# Shaping a minibinder against a Lutibacter DUF1735 protein

An isoleucine sits on a strand of the target, a DUF1735 domain-containing protein from Lutibacter, with phenylalanines and charged side chains nearby. A 74-residue minibinder is modelled against this site. All structures and outcomes here come from computation, and none has been measured.

Target sequence: MKPLKLSTIILLLITTFSCTKNVDFDQVDAVEITPSYLITLVYFELYAPDFLDSVNTEVPLQLDIVKAPLKDVPQKHLEKVEFTIQTTNVFNRNFNAQIVFFDVNQNPIYELDPIVIPANSNELITIIEIPTEDLHYIFETEFFAFFLELRPSDDGSVILPGDDSYVEFKSSVELFLRYKTI

Starting binder: GRATLRFENISRDLFDDILHALFDARQEEDAVFRGFIQPLSPDGSRLDLRINFDDAEVADRFEREFGGTLLSRN

Co-folded model of the target and the binder:
Amino acid sequence: MKPLKLSTIILLLITTFSCTKNVDFDQVDAVEITPSYLITLVYFELYAPDFLDSVNTEVPLQLDIVKAPLKDVPQKHLEKVEFTIQTTNVFNRNFNAQIVFFDVNQNPIYELDPIVIPANSNELITIIEIPTEDLHYIFETEFFAFFLELRPSDDGSVILPGDDSYVEFKSSVELFLRYKTI
Amino acid sequence: GRATLRFENISRDLFDDILHALFDARQEEDAVFRGFIQPLSPDGSRLDLRINFDDAEVADRFEREFGGTLLSRN
């Protein structure tokens, strides 16, 4: 029966102690979790007849109203809000879009920066960040109203009923949250 | 069935009443619609309004309350 060497036992003890000092449980308390949530808002696709009345005169302004899908947003953890607008415009005409926030009493309370939809644009992405001082409007919002304006033509041309051009509007909001772990 | 309701040369006050009812319909029953607005005066005091409703029964209710001309029903 061979005796165990004292140096072998000491080496085993040293290797077991070195593994336990790389973890500091107090540093876990400083970890921040930054989830984000993407919420679809409005989608529409409009063709030449949609911009014309019964005698083929242009109708310049359209309105859509959607419920804001923002109930249950945790106010104290909301760090950033971004609206993402993606547009395709096959018309040889410019459009402007406006998104207005309405409260539960149907009063307008906030308005995004105007969204330019240039003639002959494809999959144009517009990103609008809500300034930090304005984030409180997110919690007061019950509705979004979407206004679409057909801008006057640069050359005096008009939309014809046989025009197969279209405008497509996609929108979403991304909510960026921050949580501290205890 | 879909339906279209048209208002011609309406006042801003009537437009505002219709707009509030559109907000209510969206909130209470998820009504689907799109409005089409033609200002007739520079100050917006007179306008034409056309509303496309996805549900003809909602359009009928708006016609009974606010008037207008029901153009189509599918």
């Amino acid at each position: 029966m061979k005796p165990l060497k004292l140096s072998t036992i000491i080496l085993l003890l040293i290797t077991t102690f070195s593994c336990t000092k790389n973890v500091d449980f107090d540093q876990v308390d400083a970890v921040e979790i930054t989830p984000s949530y993407l919420i679809t808002l409005v989608y529409f696709e409009l063709y030449a007849p949609d911009f014309l009345d019964s005698v083929n005169t242009e109708v310049p302004l359209q309105l859509d109203i959607v419920k804001a899908p923002l109930k249950d947003v945790p106010q104290k953890h909301l760090e950033k809000v971004e609206f993402t607008i993606q547009t395709t415009n096959v018309f040889n005409r410019n459009f402007n879009a406006q998104i207005v926030f309405f409260d539960v009493n149907q009063n307008p309370i906030y308005e995004l920066d105007p969204i330019v939809i240039p003639a002959n644009s494809n999959e144009l992405i517009t990103i609008i960040e809500i300034p930090t001082e304005d984030l409180h409007y997110i919690f007061e919002t019950e509705f979004f109203a979407f206004f679409l304006e057909l801008r006057p033509s640069d050359d005096g041309s008009v939309i014809l009923p046989g025009d197969d051009s279209y405008v497509e509007f996609k929108s979403s909001v991304e909510l960026f949250l921050r949580y501290k772990t205890i | 069935g879909r339906a279209t309701l048209r208002f011609e040369n309406i006042s801003r006050d009537l437009f505002d009443d219709i707009l509030h009812a559109l907000f209510d319909a969206r909130q209470e029953e998820d009504a689907v619609f799109r409005g089409f607005i033609q200002p007739l005066s520079p100050d917006g005091s007179r306008l034409d309004l056309r509303i496309n409703f996805d549900d003809a029964e909602v359009a009928d209710r708006f016609e009974r309350e606010f008037g207008g001309t029901l153009l189509s029903r599918n």

The isoleucine is target I65, initially covered by binder F23, R26 and F33. The binder's first helix also reaches target F102, Q106 and F143, while its second strand pairs with the backbone of target L61 and L63. Each candidate mutates the working design, the best binder so far, and is compared with it.

## 1. What does Q38R do on the second strand?

Predicted affinity rises sharply. Binder Q38 only rested against target P60. Arginine keeps that contact, adds V59, forms a salt bridge with D53 and hydrogen bonds to the backbone of T57 and E58. Its long, positive side chain seems well suited to this acidic target loop. Q38R is carried forward.

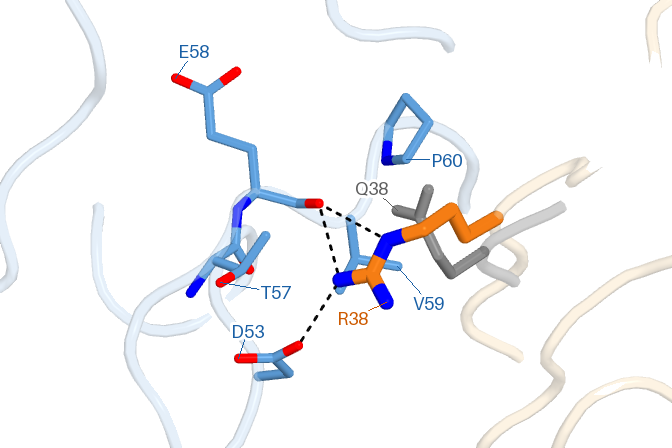
Q38R beside target D53, T57, E58, V59 and P60, with the old side chain gray, the new one orange and target residues blue. These views use one predicted model apiece and draw its polar contacts as dashes; a bond that most other predictions lack is treated as absent in the text.

## 2. What happens when G35I adds a side chain to that strand?

Predicted affinity rises. Binder position 35 keeps its backbone hydrogen bond with target L63 and now also packs against that leucine. Elsewhere, binder R34 gains contact with target Q62, binder P39 with L61, and binder R50 with the backbone of D50. Isoleucine probably buries nonpolar surface and steadies the strand. G35I joins the working design.

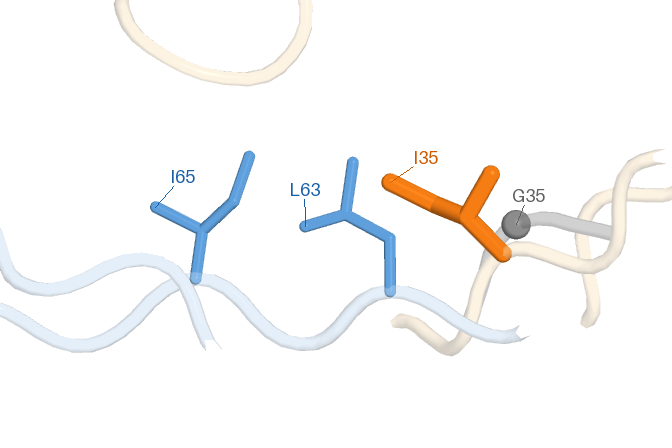
G35I with target L63 and I65.

## 3. How does Q27Y fare on the first helix?

It brings a steep fall in predicted affinity. Tyrosine still touches target F143, but the glutamine's hydrogen bond to E142 is lost and a backbone hydrogen bond to K67 appears. Binder R34 also loses target Q62, and binder R38 its bond to T57. The bulky ring may shift the binder's seating. Q27 stays.

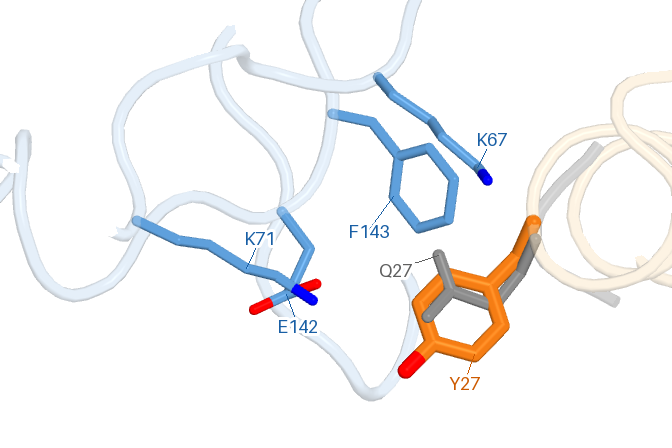
Q27Y among target K67, K71, E142 and F143.

## 4. Does trimming the helix with H20A matter?

Predicted affinity holds about steady. Binder H20 hydrogen bonds to target Q106, and alanine bonds to the same residue through its backbone. The histidine ring appears dispensable, but with nothing gained, H20 remains.

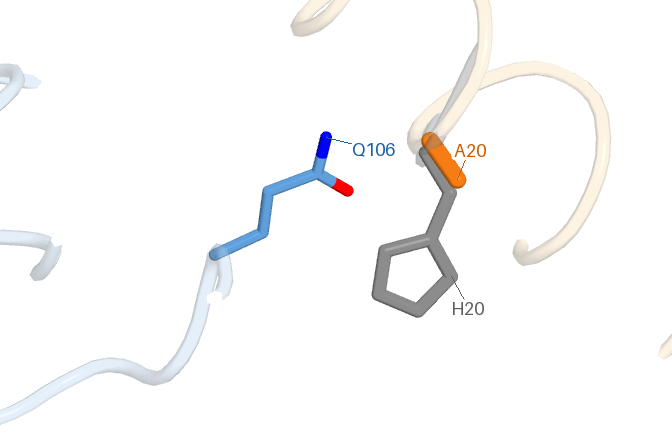
H20A next to target Q106.

## 5. What follows from R38M on the second strand?

Predicted affinity falls a long way. Methionine still lies against target V59 and P60, but gives up the D53 salt bridge and the backbone hydrogen bonds to T57 and E58. In this working design, nonpolar contact apparently cannot replace that polar network. R38 is retained.

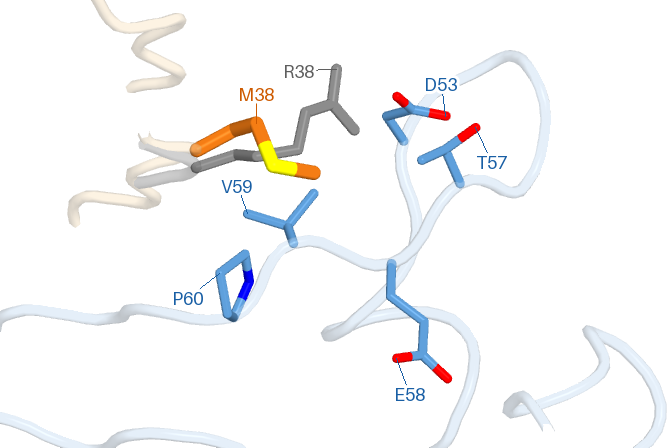
R38M with target D53, T57, E58, V59 and P60.

## 6. What does the added hydroxyl of F23Y do?

Predicted affinity falls sharply, and the binder can no longer be placed reliably. On the helix, binder F23 nestles among target I65, F102, Q106 and F143. A hydroxyl could be crowded or lack a partner in this largely nonpolar patch, though there are no dependable new contacts to confirm it. The mutation is dropped.

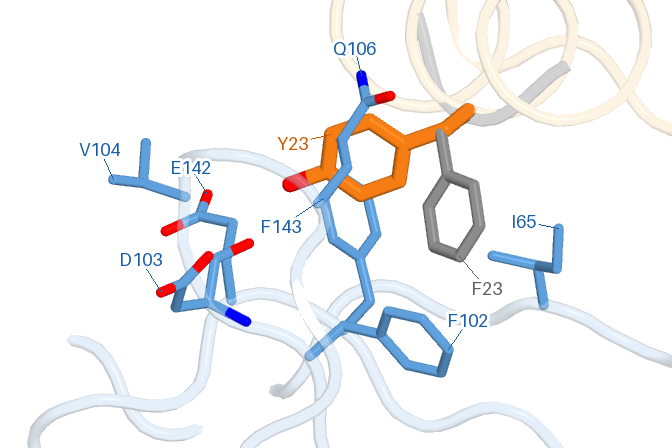
F23Y laid onto the earlier design's pose, with target I65, F102, D103, V104, Q106, E142 and F143.

## 7. How does the second strand respond to P39R?

The fall in predicted affinity is large, and no trustworthy bound arrangement emerges. Binder P39 touches target L61, so a long, charged replacement may fit poorly beside that leucine or disturb the strand pairing. Both explanations are tentative. P39 stays.

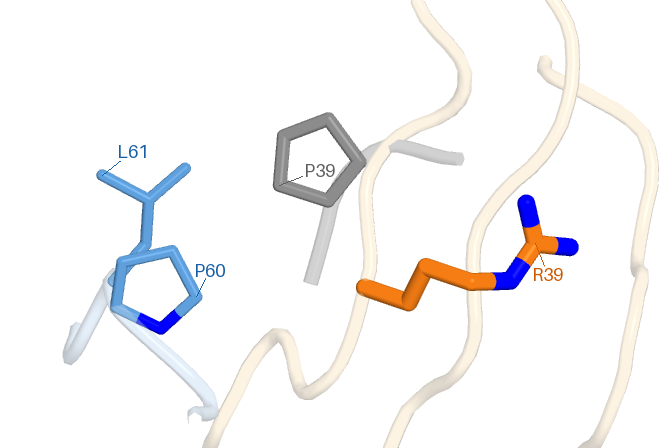
P39R superimposed on the earlier design's pose, beside target P60 and L61.

## 8. What comes of R26L on the helix?

Predicted affinity rises. Binder R26 hydrogen bonded to the backbone of target I65 and lay against I65 and K67. Leucine loses the bond but extends the packing to V66 and F143, suggesting that this patch prefers a compact nonpolar group. The gain comes even though binder R38 loses its backbone bonds to target T57 and E58. R26L is carried forward.

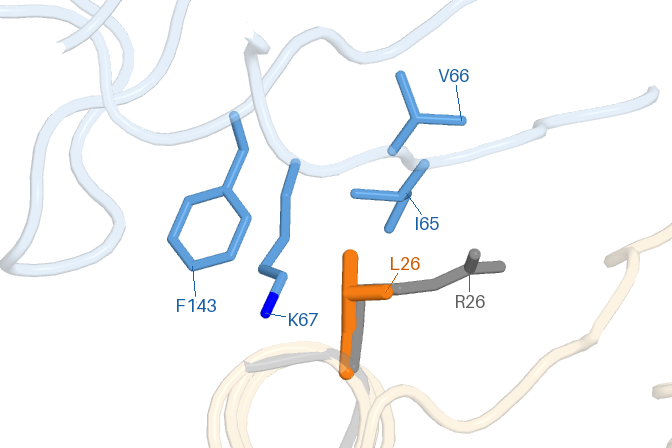
R26L against target I65, V66, K67 and F143.

## 9. What does the larger ring of F33W change?

Predicted affinity falls. Either ring on the second strand contacts target I65, and the only contact lost is between binder R34 and target L46. Tryptophan may be awkwardly large here, but the contacts explain little. F33 is kept.

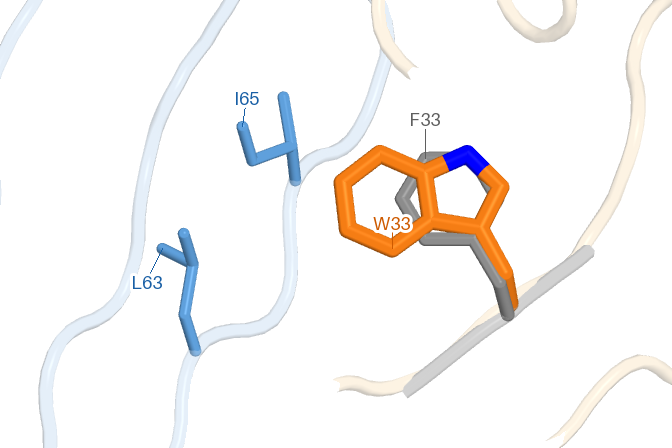
F33W near target L63 and I65.

## 10. Does the altered branching of L26I matter?

There is little change in predicted affinity. Isoleucine on the helix retains target I65, K67 and F143 while losing V66. Either aliphatic shape seems to cover the patch adequately, and the working design keeps L26.

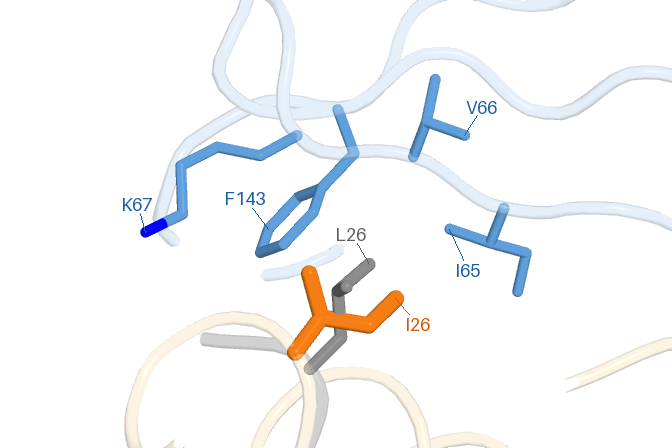
L26I with target I65, V66, K67 and F143.

## 11. What does R6L do on the first strand?

Predicted affinity stays about level. Binder R6 only grazes target S54, and leucine makes no lasting target contact, as might be expected at the periphery. Binder R38 regains its backbone bonds to target T57 and E58 but stops packing against T57, without net benefit. R6 remains.

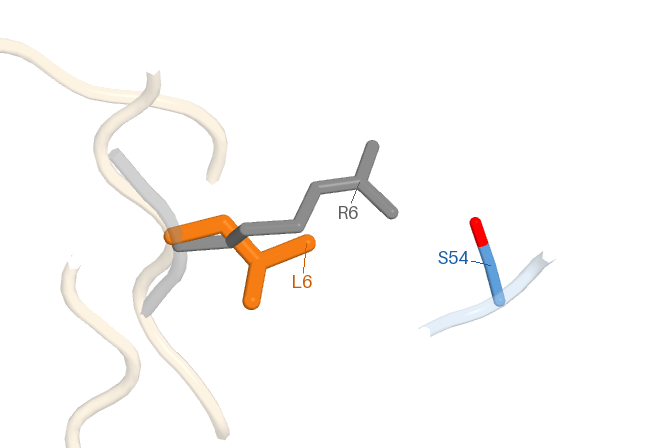
R6L near target S54.

## 12. How does F23M fare on the helix?

It leaves predicted affinity essentially unchanged. Methionine reaches the same target residues as phenylalanine: I65, F102, Q106 and F143. Taken with F23Y, this suggests that a nonpolar fit matters more than an aromatic ring. F23 stays.

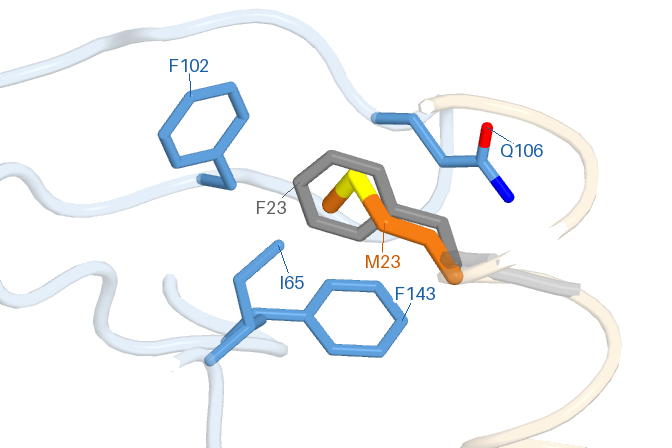
F23M among target I65, F102, Q106 and F143.

## 13. What happens on the second strand with P39I?

Predicted affinity scarcely moves. Isoleucine loses the proline's contact with target L61, while binder R38 trades packing against target T57 for backbone bonds to T57 and E58. Proline thus seems unnecessary, and the P39R result probably reflects the arginine itself. P39I is not adopted.

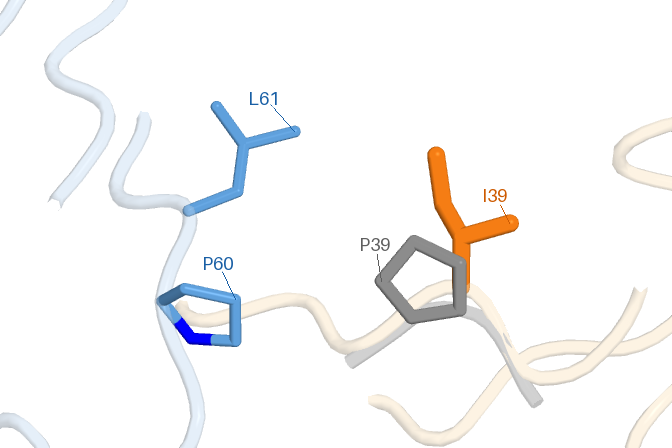
P39I beside target P60 and L61.

## 14. What does R38M do in the present working design?

This time predicted affinity is about the same. Methionine loses the salt bridge to target D53 but preserves contact with T57, V59 and P60, and binder Q27 now touches target E142.

Only R26L separates this candidate from candidate 5. With L26 present, R38 already lacks its backbone hydrogen bonds and may have less to lose. That is at best a partial explanation, since their return brings no gain in candidates 11 and 13. R38 stays.

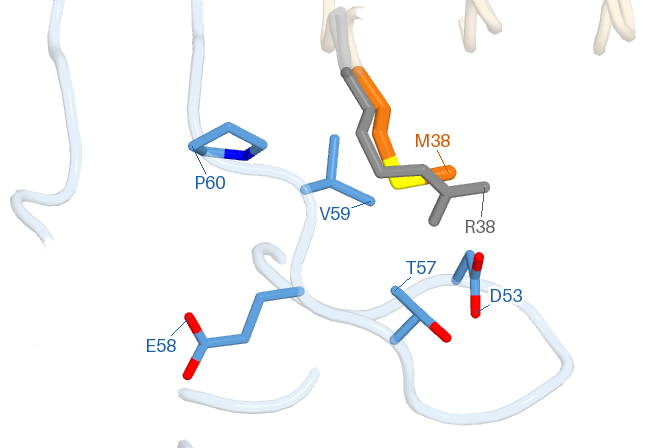
R38M alongside target D53, T57, E58, V59 and P60.

## 15. What is the effect of H20R on the helix?

No clear shift in predicted affinity follows. Arginine merely brushes target Q106, to which histidine hydrogen bonds, so that bond probably contributes little. H20 is retained.

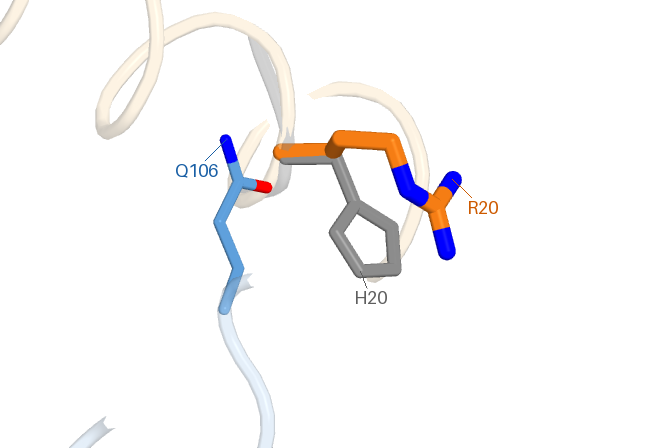
H20R with target Q106.

## 16. Does the extra reach of D30E make a difference?

Predicted affinity remains much as it was. From this binder loop, either acid forms a salt bridge with target K67, whose flexible side chain presumably accommodates both lengths. D30 stays.

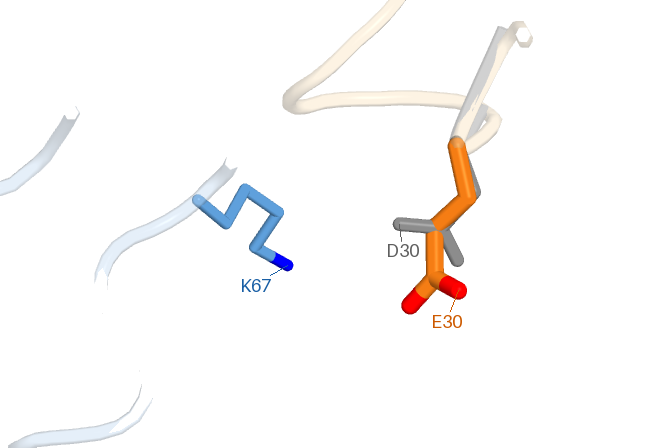
D30E beside target K67.

## The resulting design

The best design is candidate 8, carrying Q38R + G35I + R26L. Its predicted affinity is far above that of the starting binder, and its interface is modelled with confidence.

Final binder: GRATLRFENISRDLFDDILHALFDALQEEDAVFRIFIRPLSPDGSRLDLRINFDDAEVADRFEREFGGTLLSRN

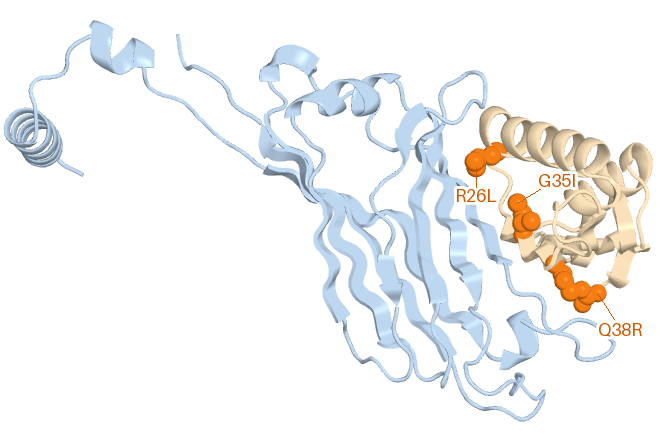
The final complex, with the target pale blue, the binder pale orange and side chains that differ from the start as orange spheres.

## What this target wants

The predictions favor a binder strand that pairs with target L61 and L63 through positions 37 and 35, with isoleucine preferred to glycine at 35. Around target I65 and F143, they favor nonpolar binder side chains: phenylalanine or methionine at 23, leucine or isoleucine at 26, and phenylalanine at 33. At binder position 38, arginine facing target D53 is the most dependable choice, as methionine matches it only once L26 is present.

Binder D30 and R34 form salt bridges with target K67 and D64, respectively, though neither charge is tested by removal. Binder positions 6 and 20 tolerate the mutations tried. The predictions argue against tyrosine at 23 or 27, tryptophan at 33 and arginine at 39, and for rechecking a mutation whenever the rest of the interface changes.